Redesigning a minibinder against ATP synthase subunit delta

The target was ATP synthase subunit delta from a Marinimicrobia bacterium, or possibly one domain of it.

Target sequence: MQSNYKYAKTLFDLSKQTNSVNKIKNELKAVAYLYNKVSAFRLVLITKRINAENKSNIICNALNKFEPLIVEFVLILIKNNQTNNLLDIIMRFNNMCSADSNMNKISVTTASKLNDSQLDNIANIIYSKIGFKPEIDQFTDSELIGGIKLRIGNKIFDNSVSYQINQLKKTLHNM

Starting binder sequence: RRRRREELLKKLQELFKAMVEKFRRMMDAGEDEESWEEVVEPYDEDLEEKLEEVFELLDEEDEEE

Predicted structure:
């Protein structure tokens, strides 16, 4: 269980470093499909009757059009006798992808509920700063003493924090 | 005998490569998972047969030792 997490975390971190998370995710979906639906593919990976060198040759040749990171990842699992855990490791990778996608979610907390026009204005301002359209979750906190609490992924007020706050304040004041 | 084992393993390797390359082309074309089954299903019996031949050869080698 802990080793499955470490394999998935390592693969996820490397895929982020190479800006290939989405490609890796899609190719892992294909590998999981082959493992689940092609019994010979699964058996070659998990059998103890074929040595690691021959398994590695089969896998390297079969997946030669896949990202090298995926091929090396499967080869490492073969060498460490962890291929029976492949699906669990892929599942954990997918969970990490989903959590990372939520970094493009934006939480807006205000003392009173914003209307749709105010939310659209905020989304447009943030879009102009981060280059993609955010998914906004609106919350209210009656104990909030003035202003807006903005959260973007793991970072609060990414890039020019004071400027972003001032622009949002101007937007809300004009309403 | 060793040579025959290597030949069977190489044939198994080539059959897997053929299946996965076809599967990859389907994937790159944007086809969905239902379409993926149509590509891999024709290879199922051939792959299982070749793998069984490899296992039978390995069993023969164990019995001779």
């Amino acid at each position: 269980m802990q080793s499955n997490y470490k394999y998935a975390k390592t693969l996820f971190d490397l895929s982020k470093q190479t800006n290939s998370v989405n490609k890796i995710k899609n190719e892992l979906k294909a590998v999981a499909y082959l493992y689940n639906k092609v019994s010979a593919f699964r058996l070659v990976l998990i059998t103890k009757r074929i040595n690691a060198e021959n398994k590695s040759n089969i896998i390297c040749n079969a997946l030669n059009k896949f990202e090298p990171l995926i091929v090396e990842f499967v080869l490492i699992l073969i060498k460490n006798n962890q291929t029976n855990n492949l699906l669990d490791i892929i599942m954990r990778f997918n969970n990490m992808c989903s959590a990372d996608s939520n970094m493009n979610k934006i939480s807006v907390t205000t003392a009173s509920k914003l209307n749709d026009s105010q939310l659209d204005n905020i989304a447009n301002i943030i879009y102009s700063k981060i280059g993609f359209k955010p998914e906004i979750d609106q919350f209210t906190d009656s104990e909030l003493i003035g202003g807006i609490k903005l959260r973007i992924g793991n970072k609060i007020f990414d890039n020019s924090v004071s400027y972003q706050i001032n622009q949002l304040k101007k937007t809300l004041h004009n309403m | 005998r060793r040579r025959r084992r290597e030949e069977l393993l190489k044939k198994l390797q080539e059959l897997f490569k053929a299946m996965v390359e076809k599967f990859r082309r389907m994937m790159d074309a944007g086809e969905d998972e239902e379409s993926w089954e149509e590509v891999v299903e024709p290879y199922d019996e051939d792959l299982e047969e070749k793998l069984e031949e490899v296992f039978e050869l390995l069993d023969e080698e164990d019995e001779e030792e």

All structures and binding outcomes here were computed predictions; none was measured.

1. The first candidate changed F to L at position 16, in the binder's first helix, where the ring lay against target A40, F41, V44 and I58. The replacement was predicted to be neutral, and the starting design remained the running best. Leucine kept only target F41, but new contacts appeared elsewhere, including binder M19 against target L34, and these may have offset the smaller side chain.

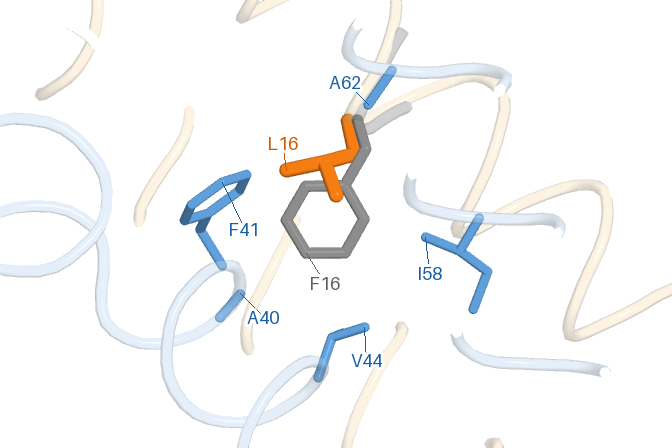
F to L at position 16, with the old side chain in gray, the new one in orange, and target A40, F41, V44, I58 and A62 in blue. Dashes in these pictures mark polar contacts in a single prediction; the discussion ignores those that don't recur across predictions.

2. Next came L to F at position 12, a first-helix leucine that only grazed target V44 and I58. The result was a predicted loss, and it was dropped. The new ring reached target A40, V44 and I58, while binder F16 lost A40 and V44, suggesting that the two rings competed for one patch.

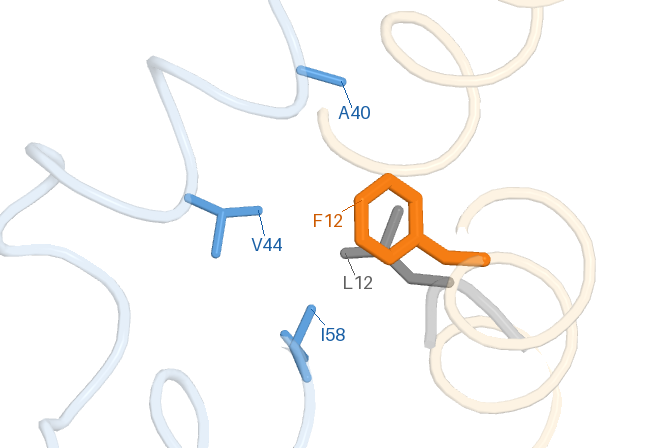
L to F at position 12, beside target A40, V44 and I58.

3. The same leucine, at the edge of target V44 and I58, was then changed from L to Q at position 12. This candidate was expected to be a much weaker binder and was discarded. It could not be placed reliably on the target. Perhaps a polar amide was costly so near a hydrophobic surface, where leucine suited in both size and chemistry.

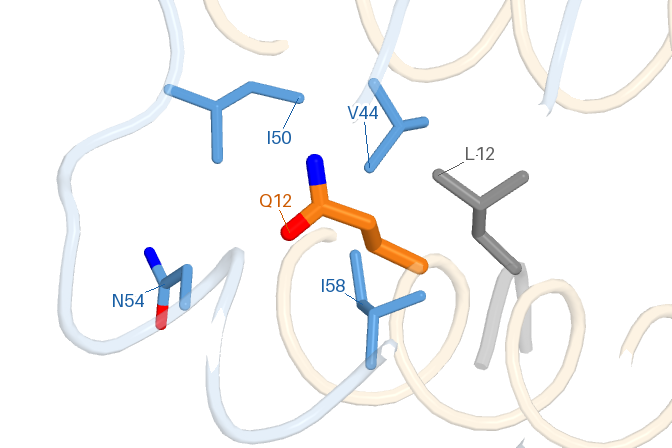
L to Q at position 12, overlaid on the earlier design's pose, with target V44, I50, N54 and I58.

4. Replacing M with V at position 19 altered a first-helix residue that rested on target V38. A large predicted loss followed, so methionine stayed. There was no trustworthy complex to inspect, but valine is shorter, branches near the backbone and favors helices less, any of which could have mattered.

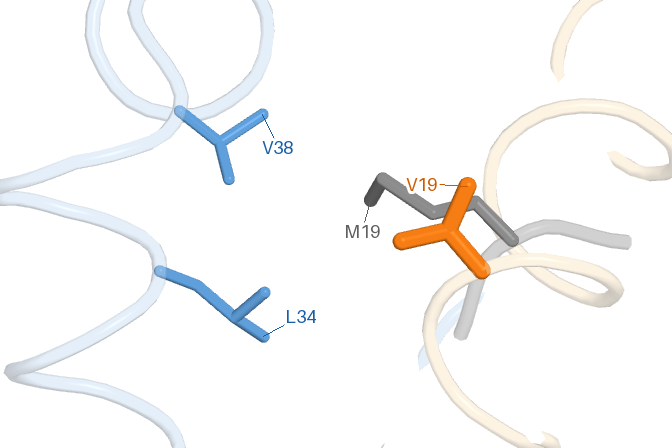
M to V at position 19, near target L34 and V38.

5. In the second helix, L to F at position 51 changed a side chain nestled against target A40, L43 and V44. It was predicted to be deleterious and was not kept. The binding arrangement became uncertain, so a poor fit of the bulkier ring was only a plausible guess.

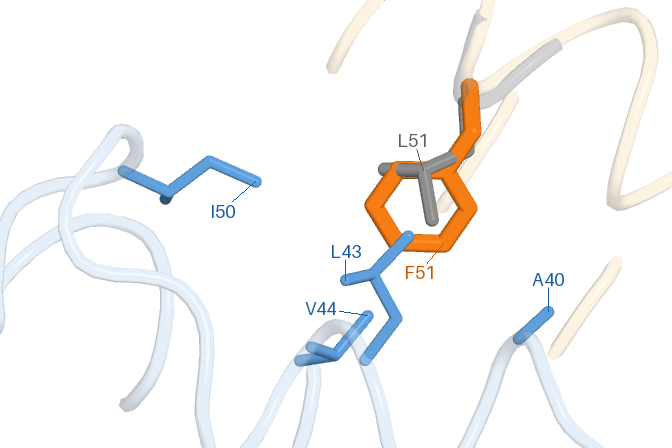
L to F at position 51, with target A40, L43, V44 and I50.

6. One turn away, L to M at position 47 replaced a residue that just brushed target V38 and A40. Predicted binding was about level, and the running best stood. Methionine settled against target A40, and binder D44 made hydrogen bonds to the backbone of target S39 and A40, while binder W36 left target K29. The added contacts brought no evident benefit.

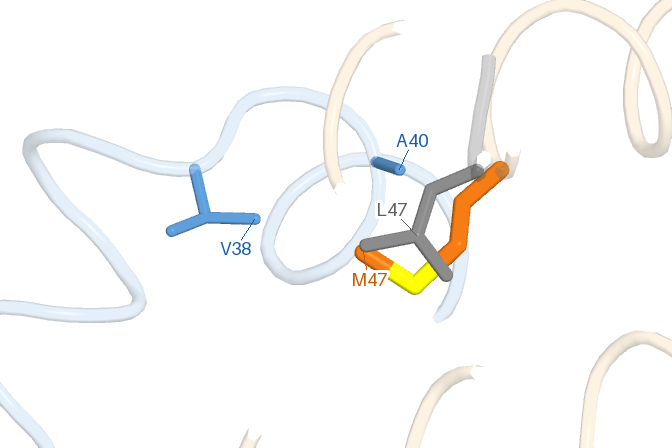
L to M at position 47, next to target V38 and A40.

7. This candidate paired E to F at position 37 with D to E at position 59, both in the second helix. Binder E37 had hydrogen-bonded through its backbone to target Y33, and binder D59 had formed a salt bridge with target R49. The pair was predicted to be neutral and was left behind. Both interactions survived, probably because one needed no particular side chain and the other still had a carboxylate.

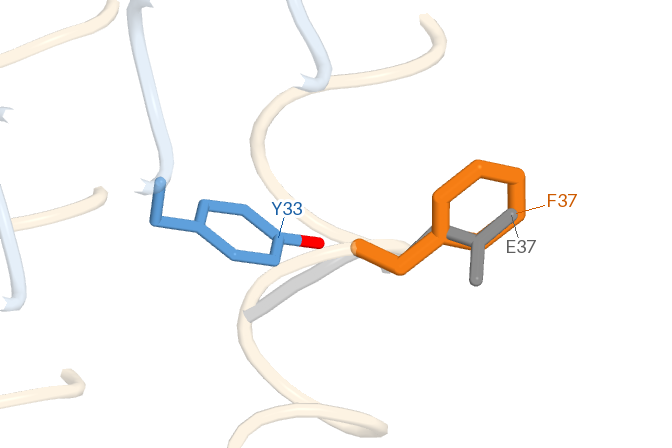
E to F at position 37, with target Y33.

8. The replacement of E to F at position 33 involved a second-helix glutamate that formed a salt bridge with target K29. The candidate was expected to be a weaker binder and was set aside. The ring still lay against the lysine, but nonpolar contact was apparently a poor substitute for the charge pair.

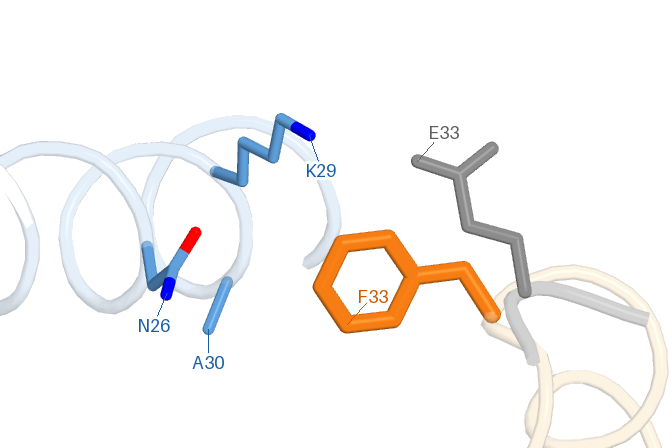
E to F at position 33, near target N26, K29 and A30.

9. Further along that helix, D to Q at position 44 changed an aspartate that scarcely reached target K37 and V38. This gave a predicted gain and became the running best. Glutamine hydrogen-bonded to the backbone of target K37, and binder V40 gained contact with target Y33. The likely advantage was a longer side chain whose amide, unlike a carboxylate, can donate a hydrogen bond.

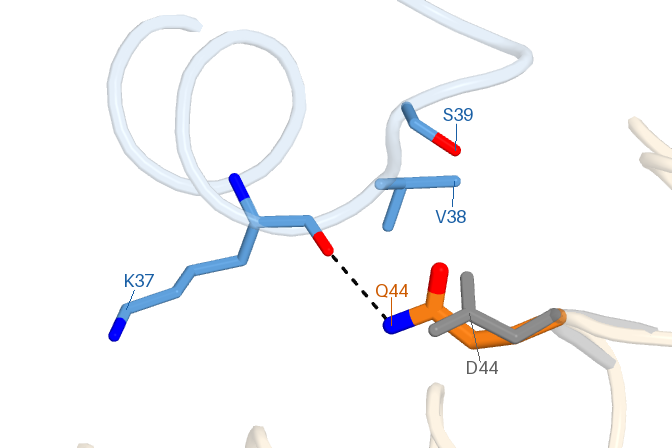
D to Q at position 44, alongside target K37, V38 and S39.

10. With binder Q44 in place, E to M at position 37 revisited the residue whose backbone bonded to target Y33. The prediction was essentially unchanged, so glutamate stayed. Methionine kept that bond and touched target K37, while binder V40 lost target Y33. As with phenylalanine, the side chain here seemed to matter little.

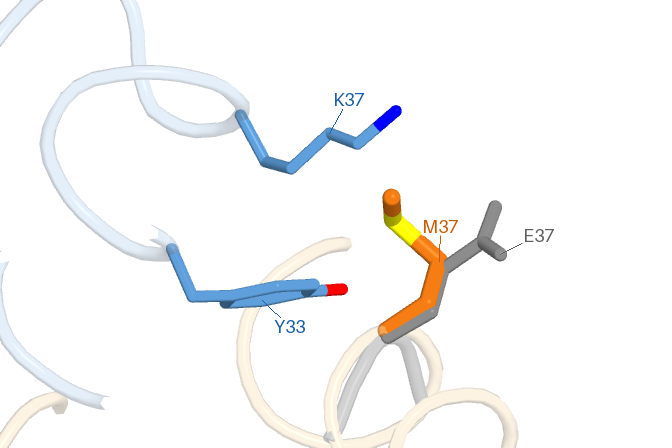
E to M at position 37, with target Y33 and K37.

11. Two replacements came together, M to Y at position 27 in the first helix and V to I at position 40 in the second. The methionine had touched target E27 and A30, and the valine target Y33 and V38. The combination was predicted to be beneficial and became the running best. Tyrosine lay across target N26, K29 and A30, hydrogen-bonding to both the side chain and backbone of N26, while isoleucine kept valine's partners. Binder M19 and V20 also picked up target L34. Fuller packing may have explained the gain, but neither replacement was tested alone.

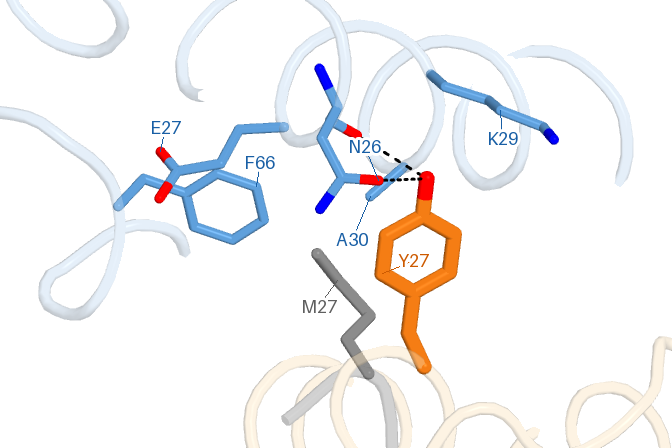
M to Y at position 27, among target N26, E27, K29, A30 and F66.

12. The next candidate carried Y to F at position 27 and L to I at position 58. The tyrosine had contacted target N26, K29 and A30, and the leucine, late in the second helix, had leaned on target R49. Neither a gain nor a loss was predicted, and the running best was retained. Phenylalanine preserved the packing without the hydrogen bonds to target N26, and isoleucine largely withdrew from target R49. This suggested that neither the hydroxyl nor the leucine's contact was essential.

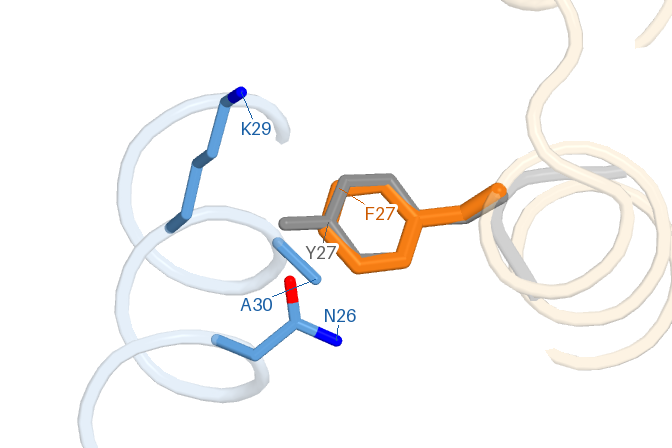
Y to F at position 27, against target N26, K29 and A30.

13. R to E at position 24, in the first helix, was combined with L to F at position 51. The arginine had made a salt bridge with target E27, touched target F66 and hydrogen-bonded to the backbone of target K65; the leucine had sat on target A40, L43 and V44. The predicted loss was large, and both were rejected. Glutamate lost the salt bridge and the hydrogen bond, while phenylalanine traded target A40 for I50. Putting an acid near target E27 probably hurt, but binder F51 had already been unfavorable alone, so the blame could not be divided.

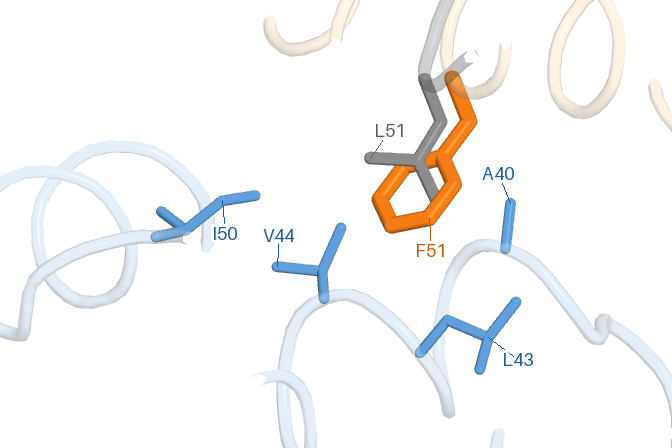
L to F at position 51, beside target A40, L43, V44 and I50.

14. In the first helix, E to M at position 21 accompanied F to S at position 23. The glutamate had only skimmed target N64 and K65, whereas the ring had pressed against target A30, Y33 and L34. This candidate was expected to be a far weaker binder and went no further. No dependable pose emerged. Removing a large hydrophobic side chain seemed the likelier cause, although the methionine could not be cleared.

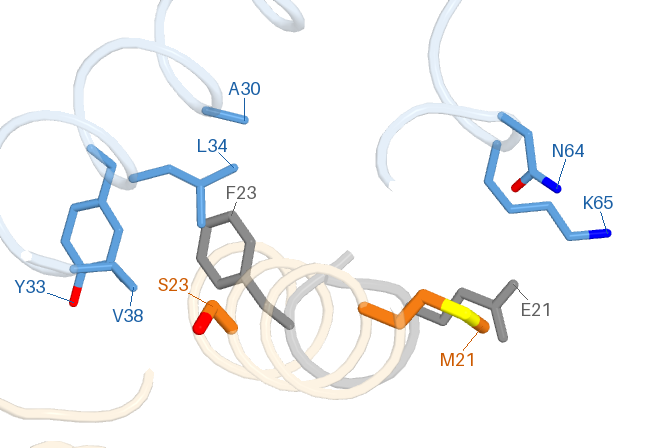
F to S at position 23 and E to M at position 21, with target A30, Y33, L34, V38, N64 and K65.

15. Another pair was Y to R at position 27 and L to E at position 47. The tyrosine had covered target N26, K29 and A30, and the leucine had lain just within reach of target V38 and A40. Together they were predicted to be strongly deleterious, and neither was kept. The complex was too uncertain to read. Arginine near target K29 might have been repelled, or glutamate might have been poorly tolerated beside a nonpolar patch.

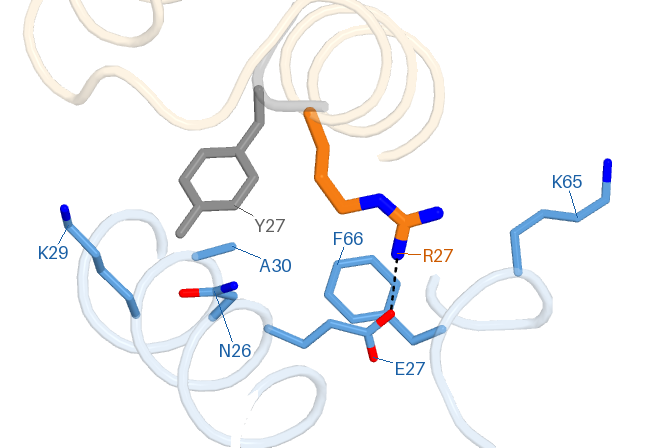
Y to R at position 27, with target N26, E27, K29, A30, K65 and F66.

16. L to Y at position 9 was tried with R to K at position 24, both in the first helix. The leucine had touched target N54, and the arginine had engaged target E27, F66 and the backbone of K65. A predicted gain made this the running best. Tyrosine spread over target I50, N54 and I58, while lysine preserved arginine's interactions and also lay against target K65. Binder E21 gained a hydrogen bond to target N64 and contact with K65. The broader ring, the closer fit at that target loop, or both could have been responsible.

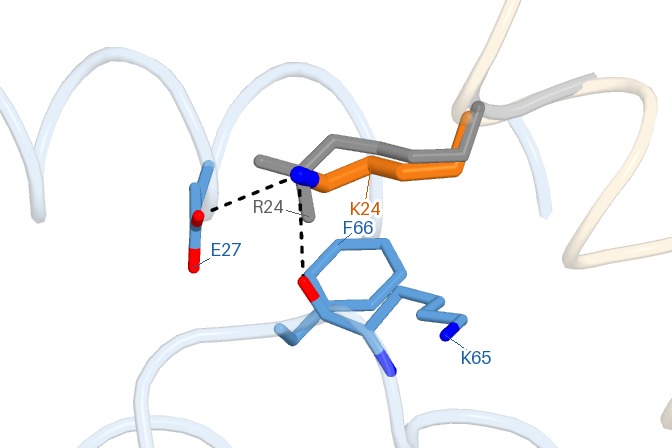
R to K at position 24, with target E27, K65 and F66.

That candidate was the overall best, expected to be a much stronger binder than the start, with a confidently predicted interface. It carried L to Y at position 9, R to K at position 24, M to Y at position 27, V to I at position 40 and D to Q at position 44.

Final binder sequence: RRRRREELYKKLQELFKAMVEKFKRMYDAGEDEESWEEVIEPYQEDLEEKLEEVFELLDEEDEEE

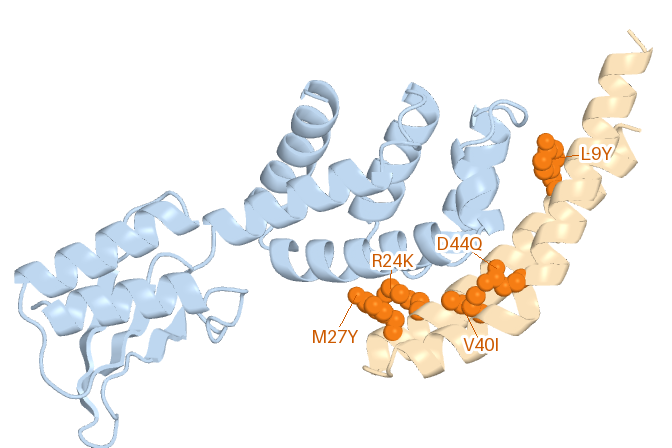
The whole final complex, with the target in pale blue, the binder in pale orange and the side chains that differ from the start as orange spheres.

The predictions favored a hydrophobic face shared between the two helices. Binder M19, V20, F23 and I40 covered the region around target Y33, L34 and V38, while binder F16, L51 and F55 covered the stretch from target A40 to I50. Aromatic rings at binder positions 9 and 27 each belonged to an improved pair. Position 27 accepted tyrosine or phenylalanine, and position 16 tolerated leucine.

Around that face, the favored binder had glutamine at 44 to reach the target backbone, a positive residue at 24 facing target E27, and an acid at 59 facing target R49. Glutamate was preferred over phenylalanine at binder position 33, though its partner in the final model was target K37 rather than K29. The predictions argued against a bulky ring at binder positions 12 or 51, glutamine at 12 and valine at 19. On the less direct evidence of paired replacements, they also discouraged serine at 23, arginine at 27 and glutamate at 24 or 47.